# Substitutions in a minibinder against the Gemella head-tail adaptor protein

The target is the head-tail adaptor protein from Gemella.

Target sequence: MDIVELDTRIIFQKVVLEFDELHQQLETWSDFFTCWSNLKLVTSSEVERHGVNLSSEVISFVVRKMPELKELNTLEYRIKYNNKFFDILEVDVFSKDKKFLRVKGVNSND

Starting binder sequence: NIVAILQAMFQALSNFILALQRNGNKGLSRSMRISLKLMLISLRKQLRRAQRAARRRARRSGSRGRRRRRRRRRHQ

A model of the two together, with the target as the first chain:
Amino acid sequence: MDIVELDTRIIFQKVVLEFDELHQQLETWSDFFTCWSNLKLVTSSEVERHGVNLSSEVISFVVRKMPELKELNTLEYRIKYNNKFFDILEVDVFSKDKKFLRVKGVNSND
Amino acid sequence: NIVAILQAMFQALSNFILALQRNGNKGLSRSMRISLKLMLISLRKQLRRAQRAARRRARRSGSRGRRRRRRRRRHQ
């Protein structure tokens, strides 16, 4: 990974559960941790095998392994980037270096 | 009530995925893990759509009810 540059700023958000006046559970998202990332678009063929009708962007975010991200998971966290929100599909660790996390996210415009 | 049904389905799928992760995803392929998360994302979108529709119906019912009472009072 000696040519990977972390040149893009992203924000990890963590979910906060609230209830509205109709007693419906709402997910709200608060900023949790801001860091630098390297971004790569993921090819649509990989996404099509799992969900063929998604028109959403899939981005692979590479970030440094930081103590604040130790508890990162696909259910409680999402990424804000470029005024878009990305649901986390998986969190992966580079087996070779262990200094980086790869986080695959899909844009969620709803 | 569709919102309650979708909320229950979303919670059940979330709990299932969490339990699998706590068990180290044993016996679960990478492709299946991603598919389950995509299903959860889709279900959340449906739930949010249903919630927005329910809030719109509540607003419309209140407004429609007030207009009907005003019209009937004018005729009496």
């Amino acid at each position: 990974m000696d040519i990977v540059e972390l040149d893009t700023r992203i924000i990890f958000q963590k979910v906060v559960l609230e209830f509205d006046e109709l007693h419906q559970q709402l997910e709200t998202w608060s900023d949790f941790f801001t860091c630098w990332s390297n971004l790569k678009l993921v090819t649509s063929s990989e996404v099509e095998r799992h969900g063929v009708n998604l028109s959403s962007e899939v981005i692979s975010f590479v970030v440094r392994k930081m103590p604040e991200l130790k508890e990162l998971n696909t259910l409680e966290y999402r990424i804000k980037y470029n005024n878009k929100f990305f649901d986390i599909l998986e969190v992966d660790v580079f087996s070779k270096d262990k200094k980086f996390l790869r986080v695959k996210g899909v844009n969620s415009n709803d | 009530n569709i919102v309650a049904i979708l909320q229950a389905m979303f919670q059940a799928l979330s709990n299932f995925i969490l339990a699998l992760q706590r068990n180290g995803n044993k016996g679960l392929s990478r492709s299946m893990r991603i598919s389950l998360k995509l299903m959860l994302i889709s279900l959340r979108k449906q739930l949010r759509r249903a919630q927005r529709a329910a809030r719109r119906r509540a607003r419309r019912s209140g407004s429609r009810g007030r207009r009907r009472r005003r019209r009937r009072r004018r005729h009496q």

All structures and binding outcomes described here are computed predictions, and none has been measured.

## Helix 1 and the middle of helix 2

The first variant carries S14K in binder helix 1, where serine only grazes target L75. It is predicted to bind better and becomes the running best. The lysine lies against L75 and forms a salt bridge with target E27, which binder R48 gives up. Its long, positively charged side chain probably suits a site where a leucine neighbors an acid.

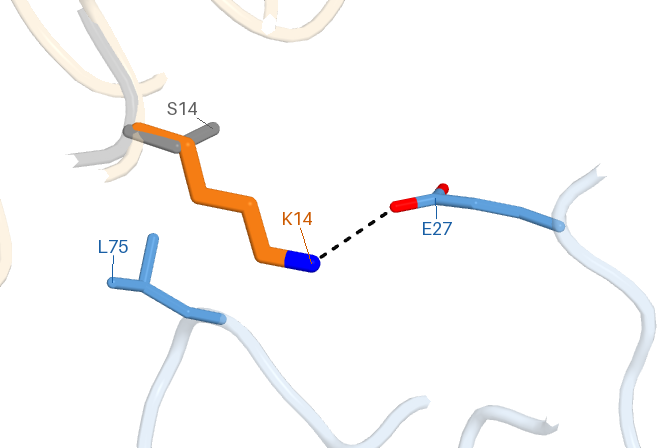
S14K beside target E27 and L75, with the old side chain in gray, the new one in orange and target residues in blue. Throughout, dashed lines are the polar contacts of just the one model drawn; the text follows the consensus of the predictions, so the two can differ.

In helix 2, L38V shortens a leucine resting on target V52 and L89, while R44L removes salt bridges to target E27 and D87. This variant ranks far worse and is dropped. It cannot be placed reliably on the target, so its contacts offer no explanation.

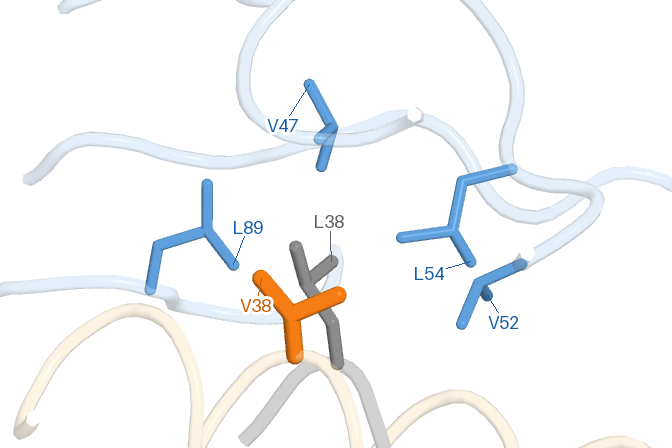
L38V with target V47, V52, L54 and L89.

I2L changes a helix 1 residue that has no stable target contact. Predicted affinity is essentially unchanged, and I2 stays. Leucine likewise finds no steady partner, although binder K45 gains contact with target D110.

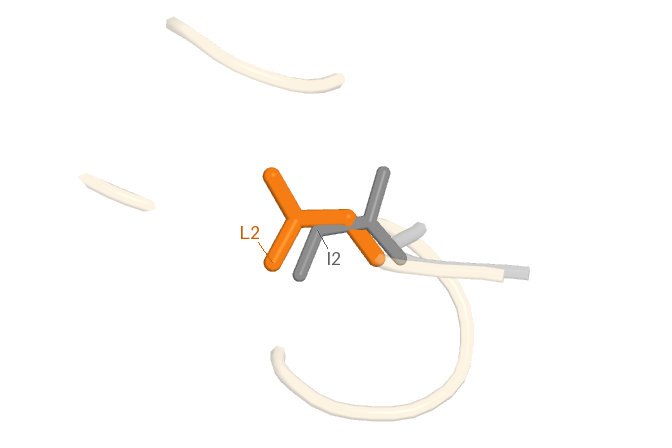
I2L, with no target residue near enough to be drawn.

V3R and L18E alter helix 1 residues that touch target Q24 and L75, respectively. The pair ranks about level with the running best and is not kept. R3 adds a hydrogen bond to Q24, while E18 retains the L75 contact but sits near the like charge of target E76. A gain and a penalty may be cancelling.

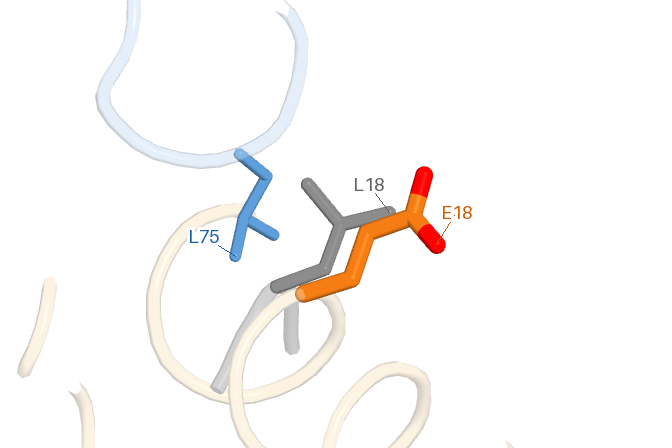
L18E next to target L75.

The next variant combines L38W, at the contact with target V52 and L89, and R44P, at the salt bridges to target E27 and D87. Predicted affinity decreases sharply, and both are discarded. No dependable binding mode emerges. Proline may disrupt helix 2 and tryptophan may crowd the interface, but their effects cannot be separated.

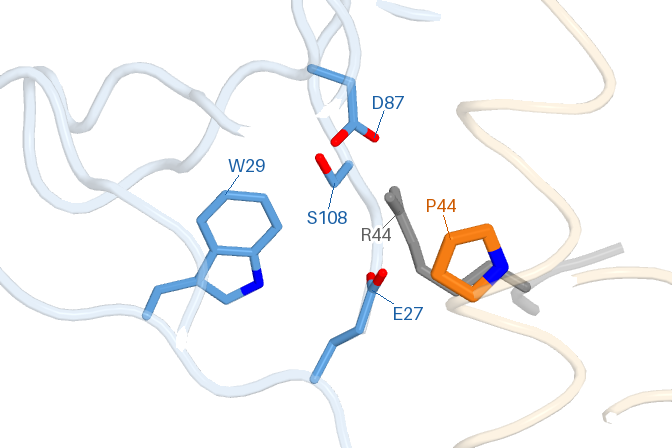
R44P, overlaid on the earlier design's pose, with target E27, W29, D87 and S108.

## Around target H50, E90 and E27

S31E replaces a helix 2 serine in marginal contact with target H50. The ranking hardly moves, so serine remains. The glutamate only brushes target R49 and H50, suggesting a peripheral position, though binder R30 gains a salt bridge to target E46.

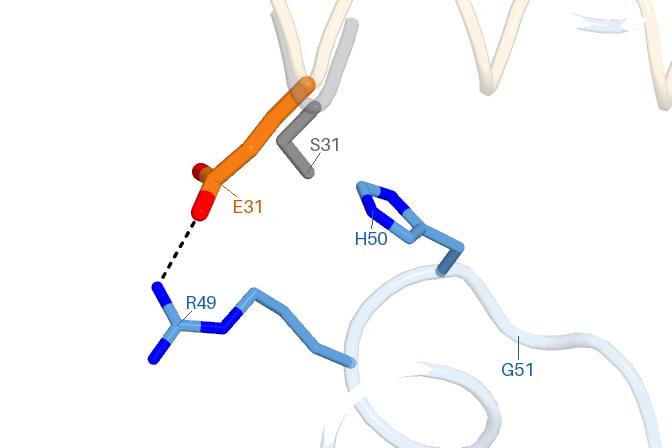
S31E near target R49, H50 and G51.

R30Y and R44K change two helix 2 arginines. R30 pairs with target E90 near the like charge of target K104, and R44 pairs with target E27 and D87. The modelled interface deteriorates greatly, and the running best stands. Y30 touches target H50 and hydrogen-bonds to E90, while K44 bridges only to D87. The loss of either ion pair could contribute.

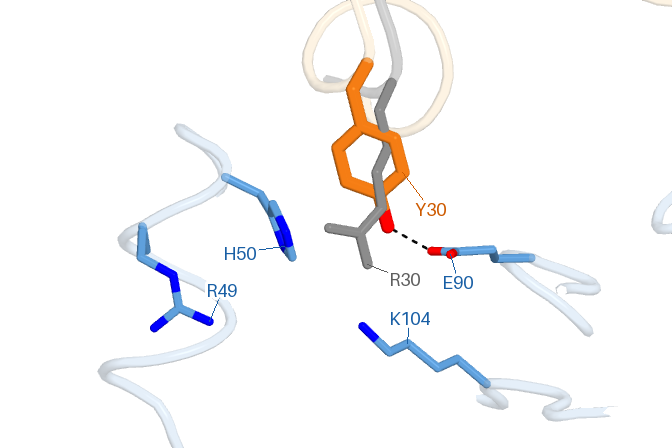
R30Y among target R49, H50, E90 and K104.

F10W enlarges a helix 1 ring that lies against target E27. The variant is predicted to bind worse and is set aside. Tryptophan keeps that contact, but binder K14 loses its salt bridge to E27, perhaps displaced by the larger ring. New links from binder Q7 to target Q25 and from binder R30 to target E46 apparently do not compensate.

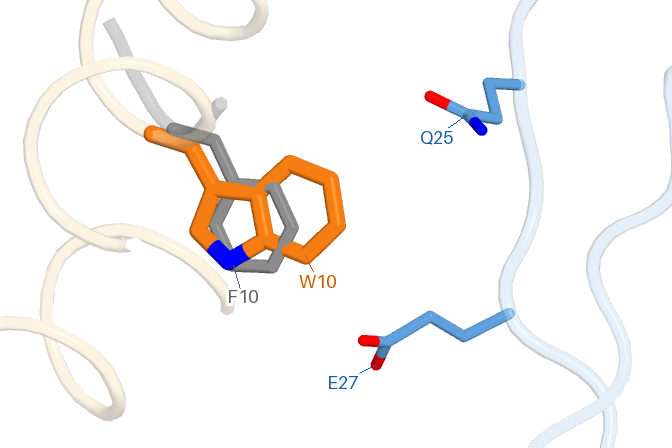
F10W alongside target Q25 and E27.

## Along helix 2

R30V removes the arginine paired with target E90, and R55K replaces one that bridges to target D20 and touches target E21. Predicted binding is about the same, and neither is carried forward. V30 makes scant contact with E90, K55 keeps the D20 bridge and meets target L22, and binder I34 reaches target L89. The E90 salt bridge seems dispensable, at least in this combination.

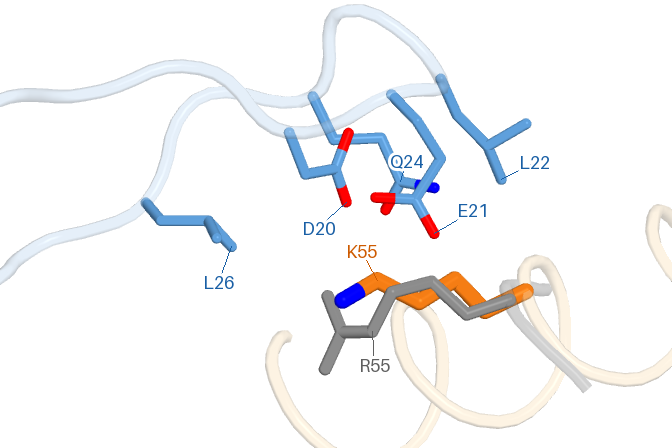
R55K with target D20, E21, L22, Q24 and L26.

R30K alone changes the binder's partner for target E90 while keeping its charge. The modelled interface holds steady, and R30 is retained. Lysine bridges to both E90 and target D92, apparently an adequate replacement with no net advantage.

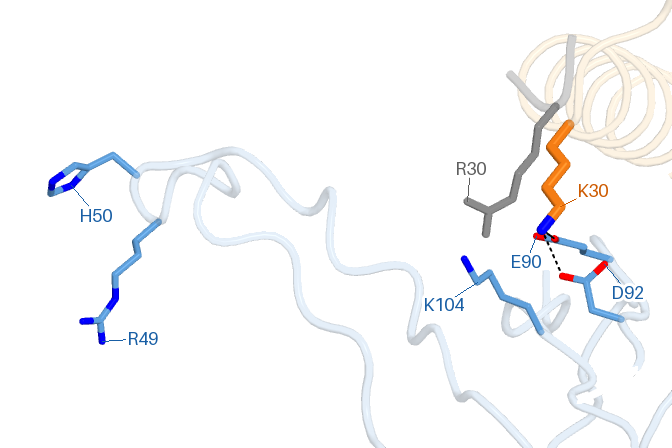
R30K among target R49, H50, E90, D92 and K104.

L38F puts a ring where leucine meets target V52 and L89, and A58R lengthens a residue touching target L22. Together they rank far worse and are rejected. F38 extends its contacts to target H50 and V106, and R58 still touches L22. Binder K45 gains target D110, but binder Q51 loses its packing against target Q24. Added bulk may shift the helix, though neither substitution is isolated.

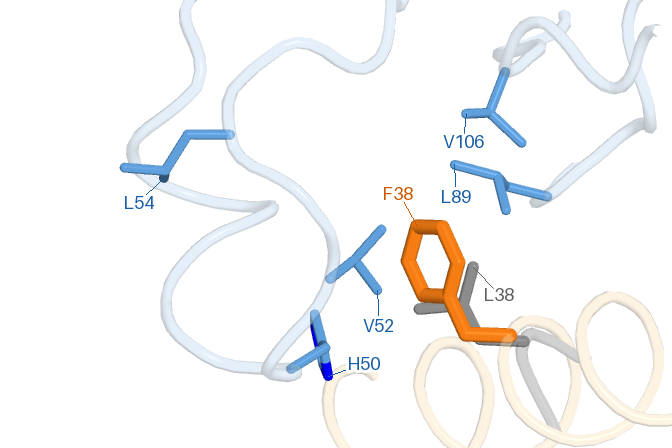
L38F against target H50, V52, L54, L89 and V106.

Q21L removes a helix 1 hydrogen bond to target T74. It comes with Q51N, which shortens a helix 2 glutamine that rests on target Q24 and hydrogen-bonds to the backbone of target Q25. Predicted affinity decreases steeply, so both glutamines stay. L21 and N51 instead touch target L75 and L26, respectively. Binder V3, F10 and I17 lose contacts, while binder Q11 and K14 gain hydrogen bonds to Q25. One or both original glutamines may help hold the binder in register.

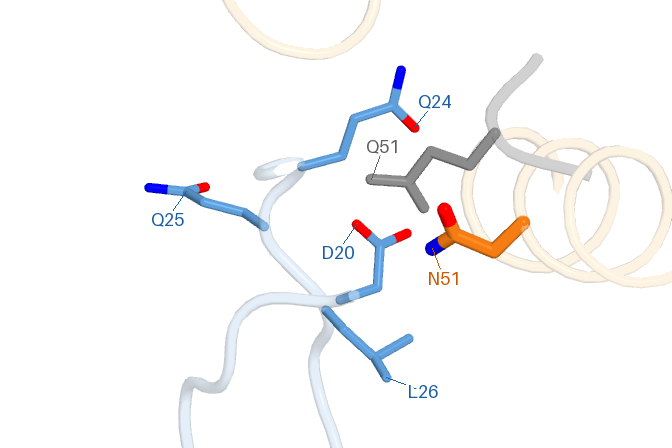
Q51N beside target D20, Q24, Q25 and L26.

L38V now appears alone, trimming the side chain that meets target V52 and L89. It ranks about the same, and L38 is kept. Valine only skims target H50, G51, V52 and L89, so close packing here seems optional. The earlier drop with L38V and R44L therefore probably stems from losing R44, alone or in combination.

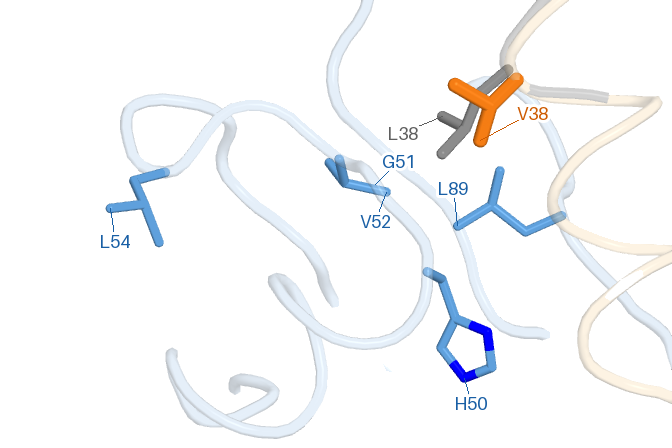
L38V near target H50, G51, V52, L54 and L89.

## Around target L75 and H50

K14M removes the charge from the binder residue that bridges to target E27 and lies on target L75. The modelled interface deteriorates, and lysine stays. Methionine leaves both partners for target L17. Binder F10 and A58 also lose contacts, although binder Q7 gains some with target H23, Q24 and Q25. As with serine, the result suggests that position 14 benefits from a positive charge.

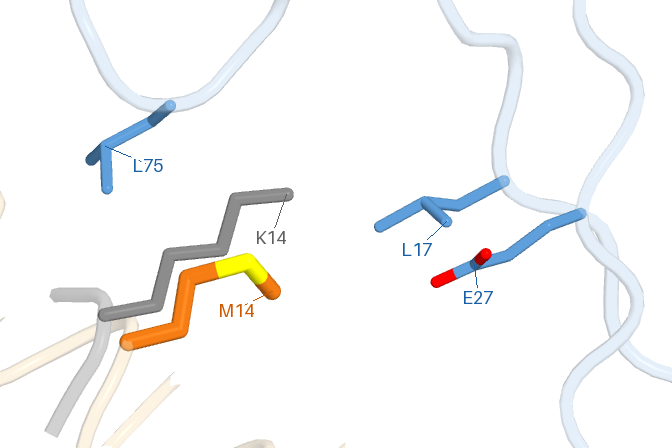
K14M with target L17, E27 and L75.

I17M exchanges a branched helix 1 residue touching target L75 for an unbranched one. Predicted affinity increases, and this variant becomes the running best. Methionine keeps the L75 contact, binder Q21 now joins it there, and binder Q11 hydrogen-bonds to target Q25. The more flexible side chain may let the helix settle around the leucine.

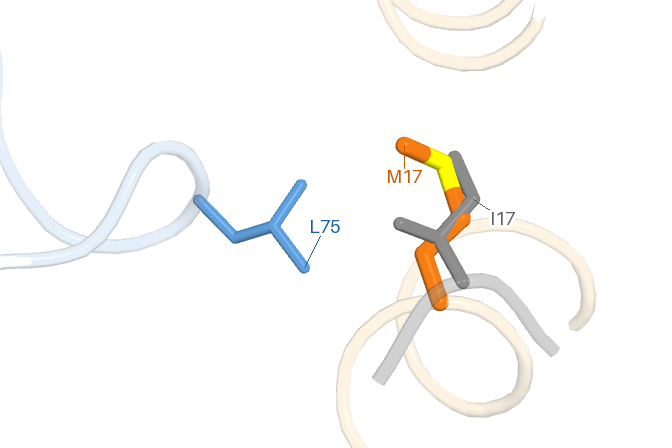
I17M next to target L75.

I34N makes a helix 2 residue polar where it rests against target H50. The variant ranks worse than the running best and is not adopted. Asparagine trades that contact for a hydrogen bond to target E90, which probably does not repay the lost nonpolar packing.

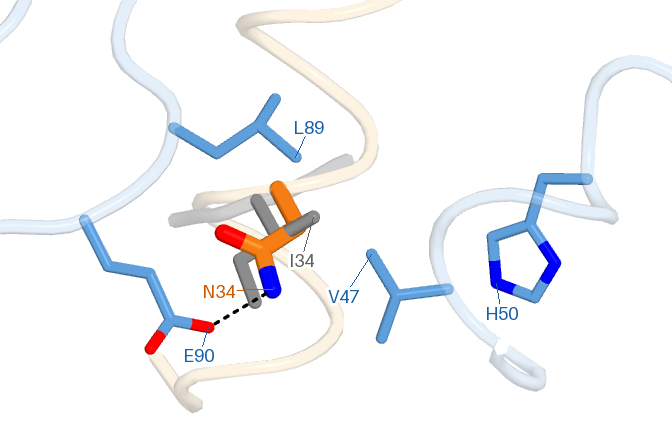
I34N among target V47, H50, L89 and E90.

L18R replaces a helix 1 leucine touching target L75 and E76, while R48E reverses the charge of a helix 2 residue only loosely in contact with target E27. The modelled interface improves, and both are carried forward. R18 forms a salt bridge with E76, whereas E48 has no stable target partner. Binder K37 gains packing against target T74 and binder Q51 a backbone hydrogen bond to target Q24, while the Q11 hydrogen bond is lost. The new ion pair is a plausible cause, but R48E may also contribute.

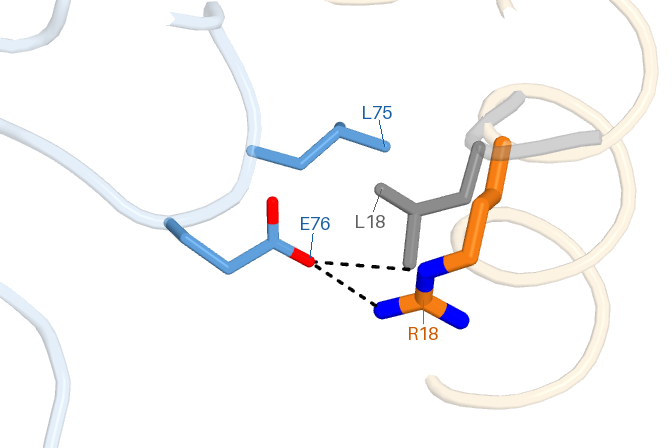
L18R beside target L75 and E76.

## The whole interface

The best design overall carries S14K, I17M, L18R and R48E. It is predicted to bind far better than the starting binder, and its interface is modelled with confidence.

Final binder sequence: NIVAILQAMFQALKNFMRALQRNGNKGLSRSMRISLKLMLISLRKQLERAQRAARRRARRSGSRGRRRRRRRRRHQ

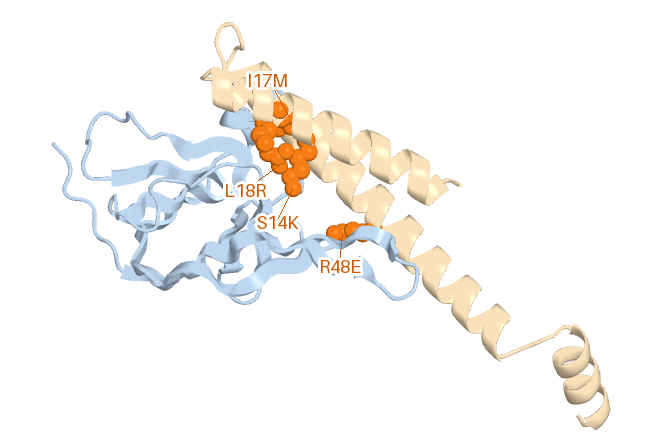
The final complex, with the target in pale blue, the binder in pale orange and side chains that differ from the start as orange spheres.

On binder helix 1, the predictions favor nonpolar contact with target L75, flanked by positive charges. Methionine at 17 meets the leucine, lysine at 14 pairs with target E27, and arginine at 18, tested only alongside R48E, pairs with target E76. Phenylalanine is preferred to tryptophan at 10.

On helix 2, they favor nonpolar isoleucine at 34 against target H50, and leucine or valine at 38 near target V52 and L89. Paired substitutions also support keeping arginine at 44, although it shows no steady contact in the final model, and the hydrogen-bonding glutamines at binder positions 21 and 51. Binder positions 2 and 31 tolerate the changes tried, as does 30 when given lysine.

The predictions argue against an uncharged residue at binder position 14 and asparagine at 34. Less certainly, because these changes never appear alone, they also disfavor aromatic residues at 38, tyrosine at 30, arginine at 58 and each tested replacement of R44.